Interviewer: The target is [ribosomal protein bS18]-alanine N-acetyltransferase from Ruminococcus.

Target sequence: MLKIVPMTEDNVAEAAALSAACLKEAWSEEVCRAQLNNPNDRTLLAYAEGKAAGFLSCWYIAGEAEINNICVLPEFRRQGIARAMFDEIFKELSEAESWVLEVRESNSAAIALYESLGFEKAGVRRNFYDDPCENAVIMTKQST

Starting minibinder: DEFKKLVLTVLREVKRYYIKEGKYSELEEPKSHKDTIKNNLSESVQEDIEEYMKENGIKDLDELYDEIDKKIIEFLNQ

Predicted structure:
């Protein structure tokens, strides 16, 4: 059973642990905890069969929603969890005028997922990522 | 509008810098972010700023950074 819940005081340590397990530039627990009191931040955790499986972090300001990070642990991938988290955040921020994210140019699987969610390629940021150095594709989605 | 989109692009990089440096709380303080803007924007965003200046006849980069900073502070305090 898949359950998607907001980050809270009760699960913020799990969010940081998911970040450390999934992302090269992991967010510290301090960063995650700072987000709890920021009205611009929205972070969701996904639990599959009661186990922490992934998270999605979003920043919403001035009508624009930015996907900061999304991760799904390797053992839980290809089960629709990322899409489910996106569906939930789209519902939560239905008033957003536009959406934006960055993704490694080589990450064709992620780009395909984002395109299926209504994102379109909108530009390239050269040498945006480190280790290895790589361009980012900027992808945007407009509401409606 | 074109200026709002530029400001939001810059703000995303300022936020990224603060996260990377362990300084997320800086986003919550009522202060100028101009030094971060001047010193930590990616090359591609610097190119966006230069293009914006050319398209709008703006010659003073430091003044544009002031206007961007002012708008960032405004957005963060809403």
């Amino acid at each position: 059973m898949l359950k998607i819940v907001p980050m809270t005081e009760d699960n913020v340590a799990e969010a940081a642990a998911l970040s450390a397990a999934c992302l090269k530039e992991a967010w510290s627990e301090e960063v995650c905890r700072a987000q709890l009191n920021n009205p611009n931040d929205r972070t969701l955790l996904a639990y599959a069969e009661g186990k922490a499986a992934g998270f999605l972090s979003c920043w919403y300001i001035a009508g624009e929603a930015e996907i900061n990070n999304i991760c799904v642990l390797p053992e839980f991938r290809r089960q629709g969890i990322a899409r489910a988290m996106f569906d939930e955040i789209f519902k939560e921020l239905s008033e957003a005028e536009s959406w934006v994210l960055e993704v490694r140019e080589s990450n064709s699987a992620a780009i395909a997922l984002y395109e299926s969610l209504g994102f379109e390629k909108a530009g390239v940021r050269r040498n945006f990522y480190d280790d290895p150095c790589e361009n980012a594709v900027i992808m945007t989605k407009q509401s409606t | 509008d074109e200026f709002k989109k530029l400001v939001l692009t810059v703000l995303r990089e300022v936020k990224r810098y603060y996260i990377k440096e362990g300084k997320y709380s800086e986003l919550e303080e009522p202060k100028s972010h101009k030094d971060t803007i001047k010193n930590n924007l990616s090359e591609s965003v610097q190119e966006d700023i230069e293009e914006y200046m050319k398209e709008n006849g703006i010659k003073d980069l430091d003044e544009l950074y002031d206007e961007i900073d002012k708008k960032i502070i405004e957005f963060l305090n809403q």

Designer: All complexes here are computed models, so structures and outcomes are predicted rather than measured.

Interviewer: True or false: Arg16Leu, in the binder's first helix, strengthens predicted binding.

Designer: False; it gets weaker. Both side chains rest against target Phe128, so contacts alone don't explain it. Losing a positive charge near target glutamates may matter.

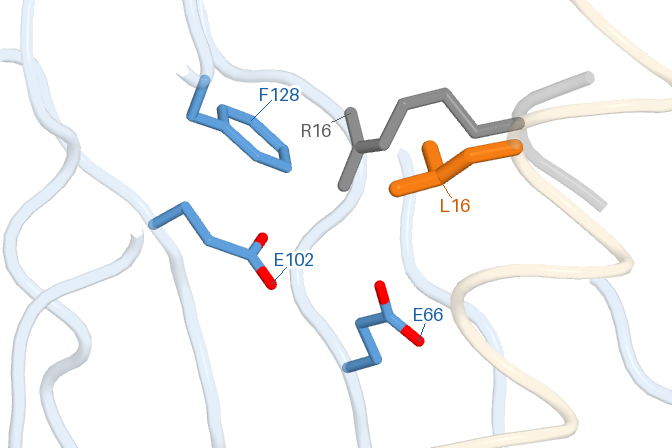
Arg16Leu beside target Glu66, Glu102 and Phe128, with the old side chain gray, the new orange and target residues blue. Each close-up shows one of several predicted models, with close polar atoms joined by dashes; a bond that most other predictions lack is treated as absent in the text.

Interviewer: Does Arg12Val disrupt the modelled association?

Designer: Yes. Arginine forms a salt bridge with target Glu64 and lies against Glu66 and Val100. Valine touches Trp59 and Glu66 but cannot make that bridge. Binder Lys15 also trades target Glu66 and Asn68 for Asp41.

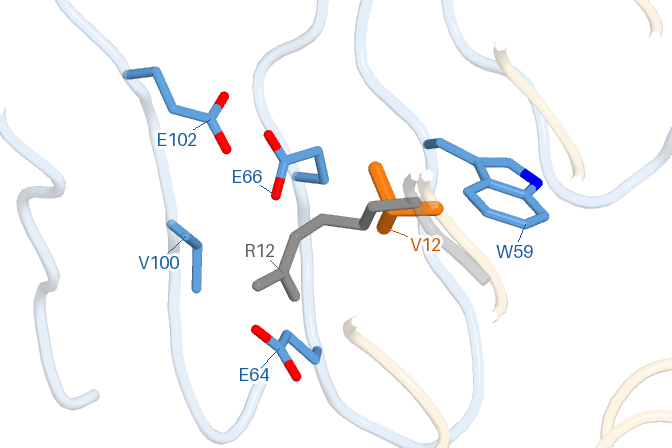
Arg12Val with target Trp59, Glu64, Glu66 and Val100.

Interviewer: Gain, loss or no change from Glu43Asp, in helix 4?

Designer: Essentially no predicted change. Glutamate only grazes target Arg126, so shortening it gives up little. The baseline remains the starting design.

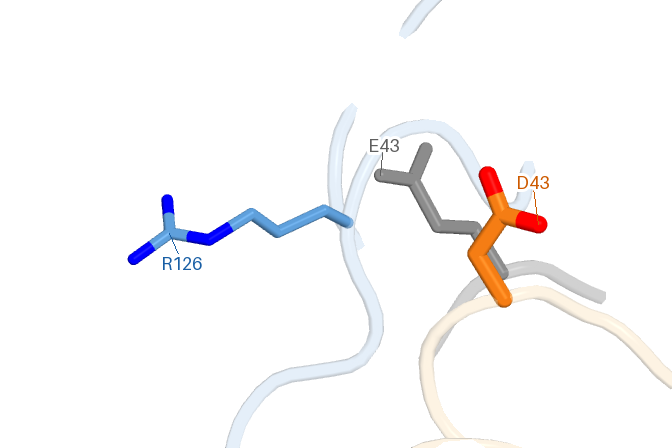
Glu43Asp with target Arg126.

Interviewer: Does Leu11Ala retain, exceed or fall short of the baseline's predicted binding?

Designer: It exceeds it and becomes the baseline. Leucine meets target Ile61, whereas alanine meets Trp59. Binder Leu8 now reaches Ile61 and Arg12 reaches Trp59, though binder Phe75 loses Ile61. The smaller side chain probably lets helix 1 settle against the target's strands.

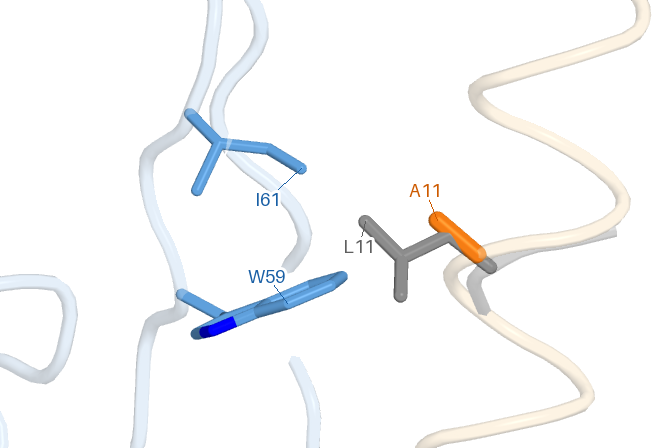
Leu11Ala with target Trp59 and Ile61.

Interviewer: True or false: Arg16Lys improves predicted binding.

Designer: False; it weakens. In this baseline, Arg16 bridges target Glu66 and Glu102 and touches Phe128. Lysine keeps only Glu102, suggesting that arginine's reach and broad charged tip matter beyond charge alone.

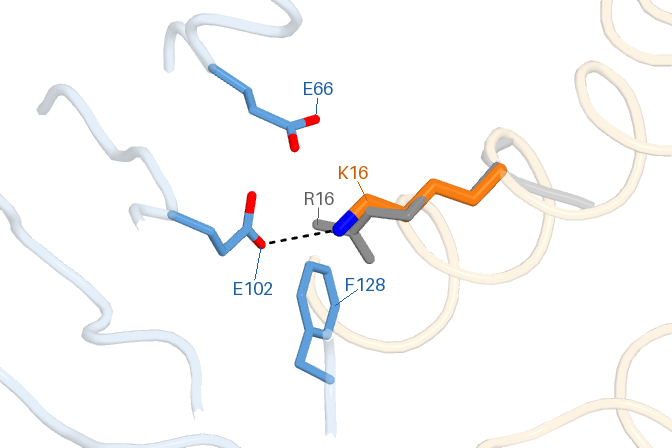
Arg16Lys with target Glu66, Glu102 and Phe128.

Interviewer: Do Leu8Val, Arg16Met and Glu47Asp together disrupt association?

Designer: Yes, severely, in the prediction. Val8 keeps target Ile61 but loses Glu64, Met16 loses both glutamate bridges, and Asp47 no longer reaches target Arg126. Binder Arg12 and Asp48 lose their salt bridges too. The damage can't be assigned to one change.

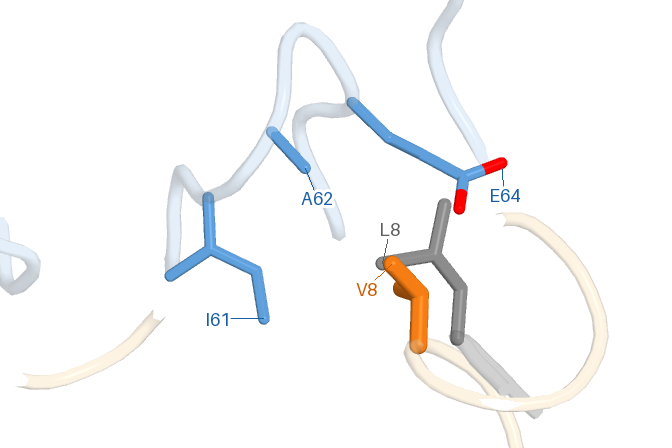
Leu8Val with target Ile61, Ala62 and Glu64.

Interviewer: Gain, loss or no change from Ala11Met, Tyr24Phe and Val45Ile?

Designer: A predicted loss. Met11 still touches target Trp59, and Ile45 leans on target Arg125. Without a hydroxyl, Phe24 in helix 2 loses the hydrogen bond to target Asp41 and shifts toward Val31 and Asn38. Binder Lys15 again leaves Glu66 and Asn68. Either added bulk or the missing hydroxyl could contribute.

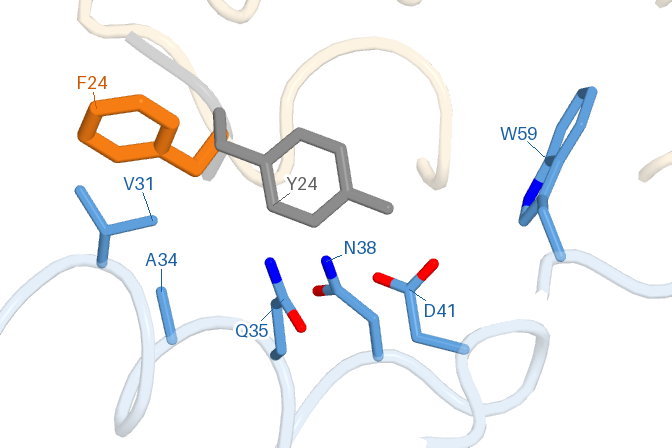
Tyr24Phe with target Val31, Gln35, Asn38 and Asp41.

Interviewer: How does a variant with Lys4Ser, Lys15Gly and Ile19Val compare with the baseline?

Designer: It falls far short in predicted binding, and the model cannot place it reliably. In the baseline, Lys4 bonds to target Glu97 and the Ala62 backbone, Lys15 engages Trp59, Glu66 and Asn68, and Ile19 covers Trp27 and Val31. Trimming all three plausibly removes support along helix 1, which glycine may also destabilize.

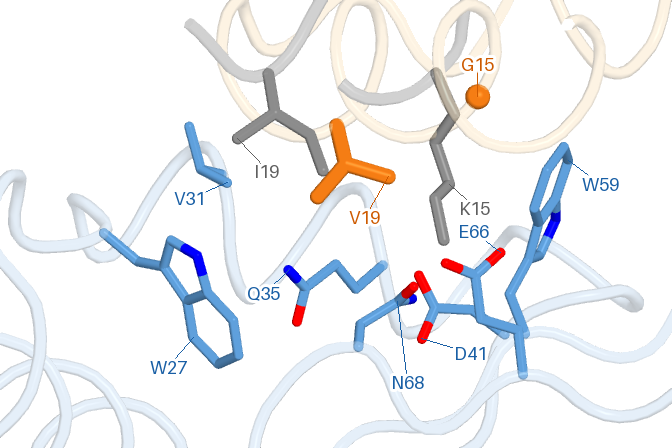
Lys15Gly and Ile19Val with target Trp27, Val31, Trp59, Glu66 and Asn68.

Interviewer: True or false: Glu28Arg, Asp48Glu and Phe75Tyr strengthen predicted binding.

Designer: True, and all three enter the baseline. Glu28 hydrogen-bonds to target Asn38, while Arg28 lies along that loop's Asn38 and Pro39 and bonds to Asn40. Glu48 preserves the bridge to target Arg125. Tyr75, in helix 5, adds target Ile61 to its Ala62 contact, although binder Leu76 loses a backbone bond to Asn40. Broader coverage may explain the gain, but the credit belongs to the set.

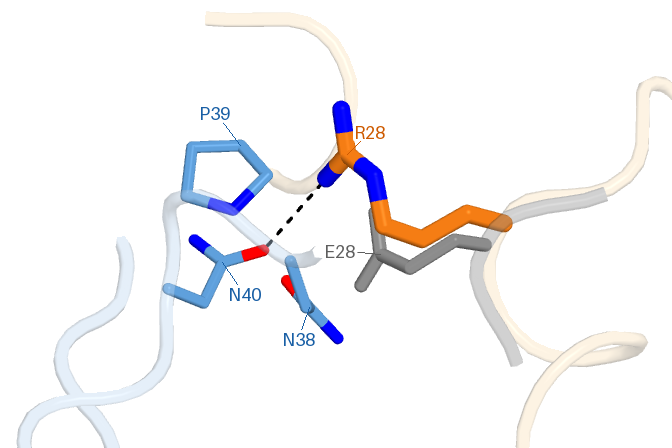
Glu28Arg with target Asn38, Pro39 and Asn40.

Interviewer: Do Leu6Ile, Lys15Arg and Arg28Ile disrupt the modelled association?

Designer: Yes, greatly. Position 6 has no lasting target contact either way. Arg15 stays on target Trp59 but swaps Glu66 and Asn68 for Asp41. Ile28 touches the target loop without the Asn40 hydrogen bond, and binder Ile19 loses Trp27.

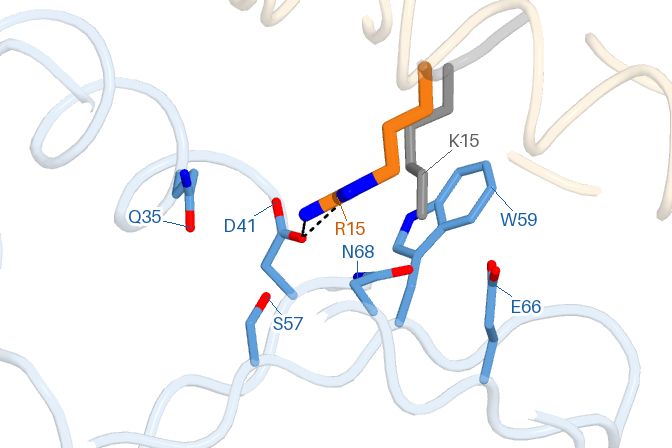
Lys15Arg with target Asp41, Trp59, Glu66 and Asn68.

Interviewer: Gain, loss or no change from Arg12Lys?

Designer: A large predicted loss. Lysine keeps the bridge to target Glu64 and contacts with Trp59 and Glu66, but loses Val100, while binder Ile19 slips off Trp27. Arginine's flat tip may fit better, though these differences hardly explain so large a drop.

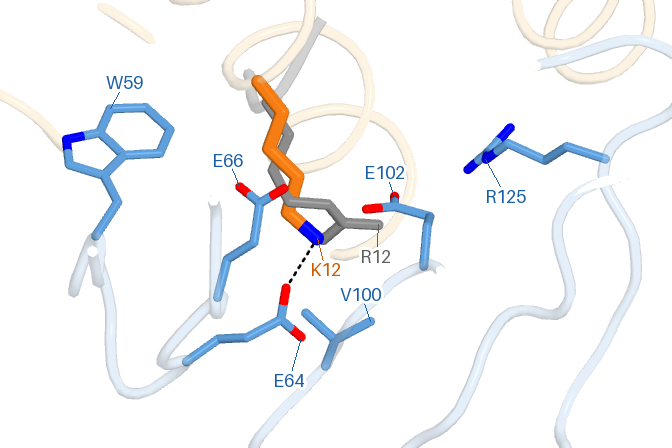
Arg12Lys with target Trp59, Glu64, Glu66 and Val100.

Interviewer: Does combining Lys15Arg, Arg28Ile and Ile73Met retain, exceed or fall short of baseline binding?

Designer: It is predicted to fall far short. Position 73 has no stable target contact. Again Arg15 turns to target Asp41, Ile28 loses Asn40, and binder Ile19 leaves Trp27. The repetition implicates the shared pair of changes without separating them.

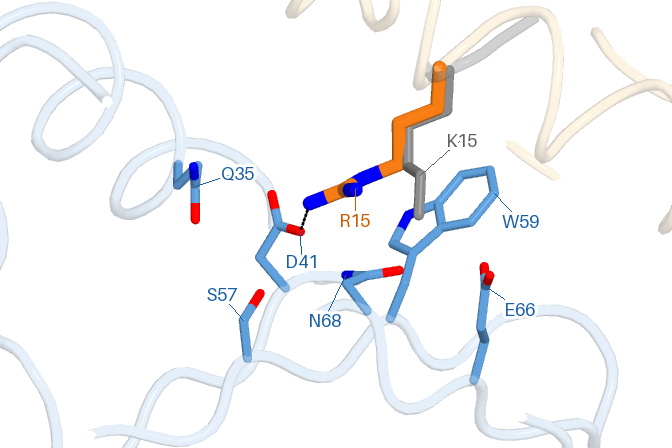
Lys15Arg with target Asp41, Trp59, Glu66 and Asn68.

Interviewer: True or false: Ile19Leu, Tyr24Glu and Leu27Val improve predicted binding.

Designer: False; it gets much weaker. Leu19 keeps target Val31 but loses Trp27. Glu24 touches Ala34, giving up tyrosine's hydrogen bonds to target Asn38 and Asp41, and the latter may repel it. Position 27 only brushes target Trp59 either way. Binder Lys15 again abandons Glu66 and Asn68.

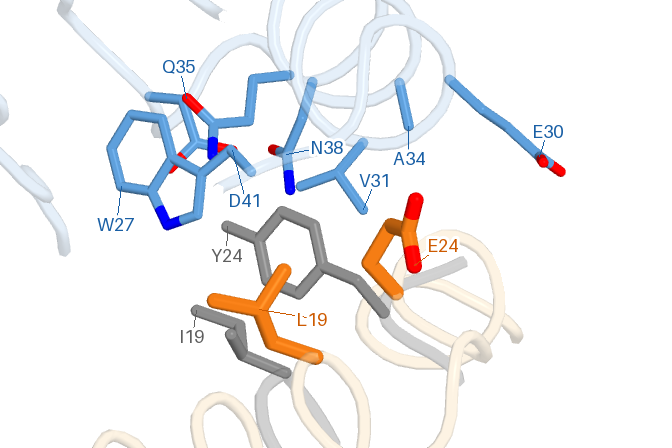
Tyr24Glu and Ile19Leu with target Trp27, Val31, Ala34, Asn38 and Asp41.

Interviewer: Do Leu8Trp, Thr9Arg and Lys15Leu disrupt association?

Designer: Yes, the predicted loss is large, and the binder shifts. Trp8 contacts target Trp59 and Ile61, and Arg9 bridges Glu64. However, Leu15 cannot pair with target Glu66, and binder Lys4 loses its bonds to Ala62 and Glu97. The new contacts apparently don't compensate.

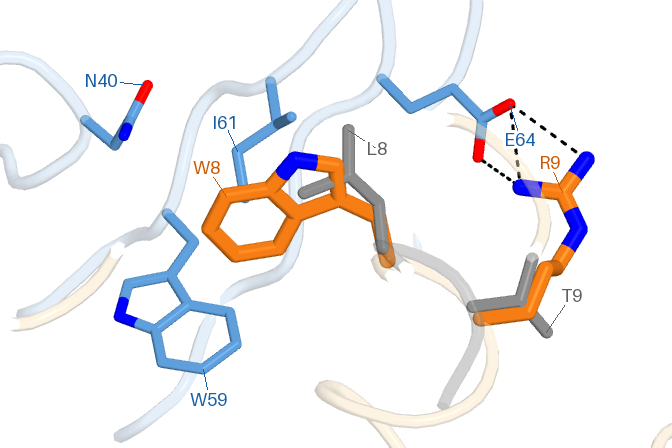
Leu8Trp and Thr9Arg with target Trp59, Ile61 and Glu64, the old binder overlaid on the new pose.

Interviewer: Gain, loss or no change from Arg12Ser?

Designer: A predicted loss. Serine hydrogen-bonds to target Glu66 but gives up the Glu64 bridge and the packing against Trp59 and Val100. Lysine keeps that bridge yet also does poorly, so arginine's overall fit probably matters.

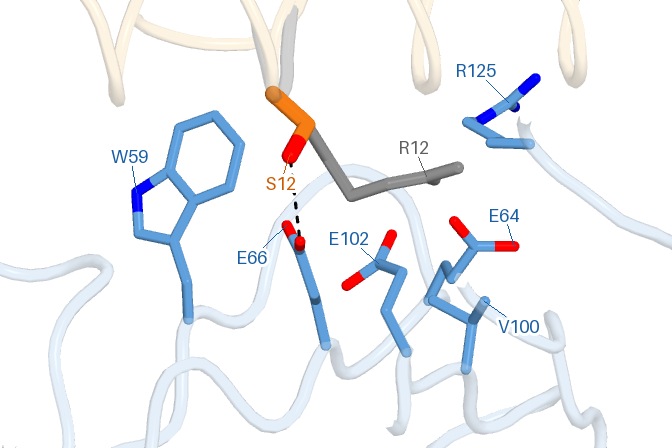
Arg12Ser with target Trp59, Glu64, Glu66 and Val100.

Interviewer: How do Thr9Tyr, Lys15Leu and Arg16Met together compare with the baseline?

Designer: Predicted binding falls far short, with no trustworthy placement to inspect. Thr9 only skims target Arg125 in the baseline, but Lys15 and Arg16 supply the bridges to target Glu66 and Glu102. Neutralizing both plausibly leaves that acidic patch poorly matched.

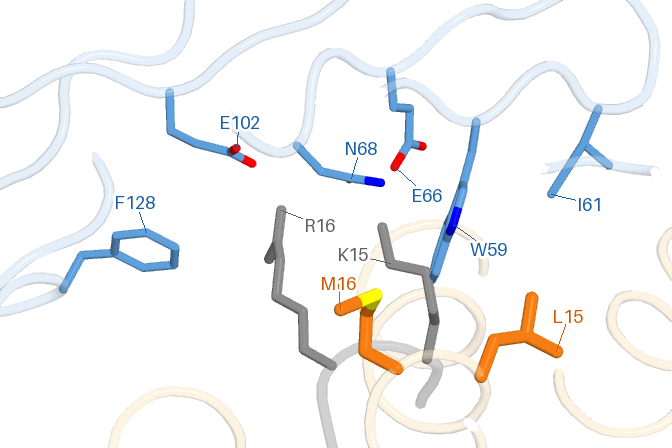
Lys15Leu and Arg16Met with target Trp59, Glu66, Asn68 and Glu102.

Interviewer: Which design comes out best?

Designer: The one carrying Leu11Ala, Glu28Arg, Asp48Glu and Phe75Tyr. It is predicted to bind far better than the start, with a confidently modelled interface.

Final sequence: DEFKKLVLTVAREVKRYYIKEGKYSELREPKSHKDTIKNNLSESVQEEIEEYMKENGIKDLDELYDEIDKKIIEYLNQ

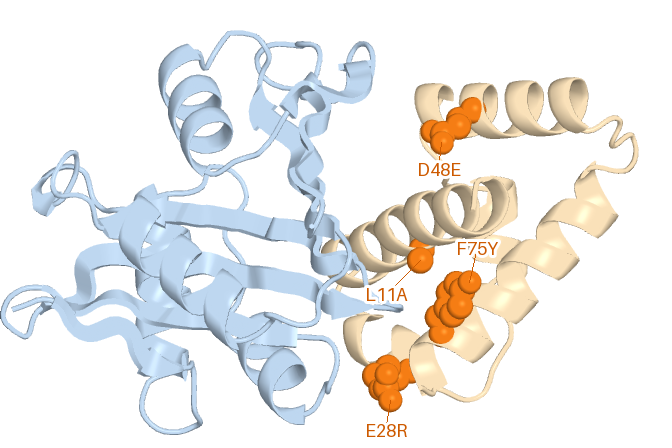
The final complex, with the target pale blue, the binder pale orange and changed side chains as orange spheres.

Interviewer: What does this target want from a binder?

Designer: The predictions favor a positively charged helix facing target Glu64, Glu66 and Glu102, with arginine at binder positions 12 and 16 and lysine at 15. They favor a small residue at 11 against target Trp59, with binder Leu8, Tyr75 and Leu76 covering Ile61.

Around that center, the favored design keeps Lys4 at target Ala62 and Glu97, Ile19 on Trp27 and Val31, and Tyr24 and Arg28 hydrogen-bonding along the Asn38 to Asp41 stretch. Binder Glu47 and Glu48 pair with target Arg126 and Arg125. Evidence for these positions, and for Lys15, comes from combined changes and is less certain.

The predictions argue against neutralizing the helix's basic residues, treating lysine and arginine as interchangeable, or trading established polar contacts for hydrophobic bulk.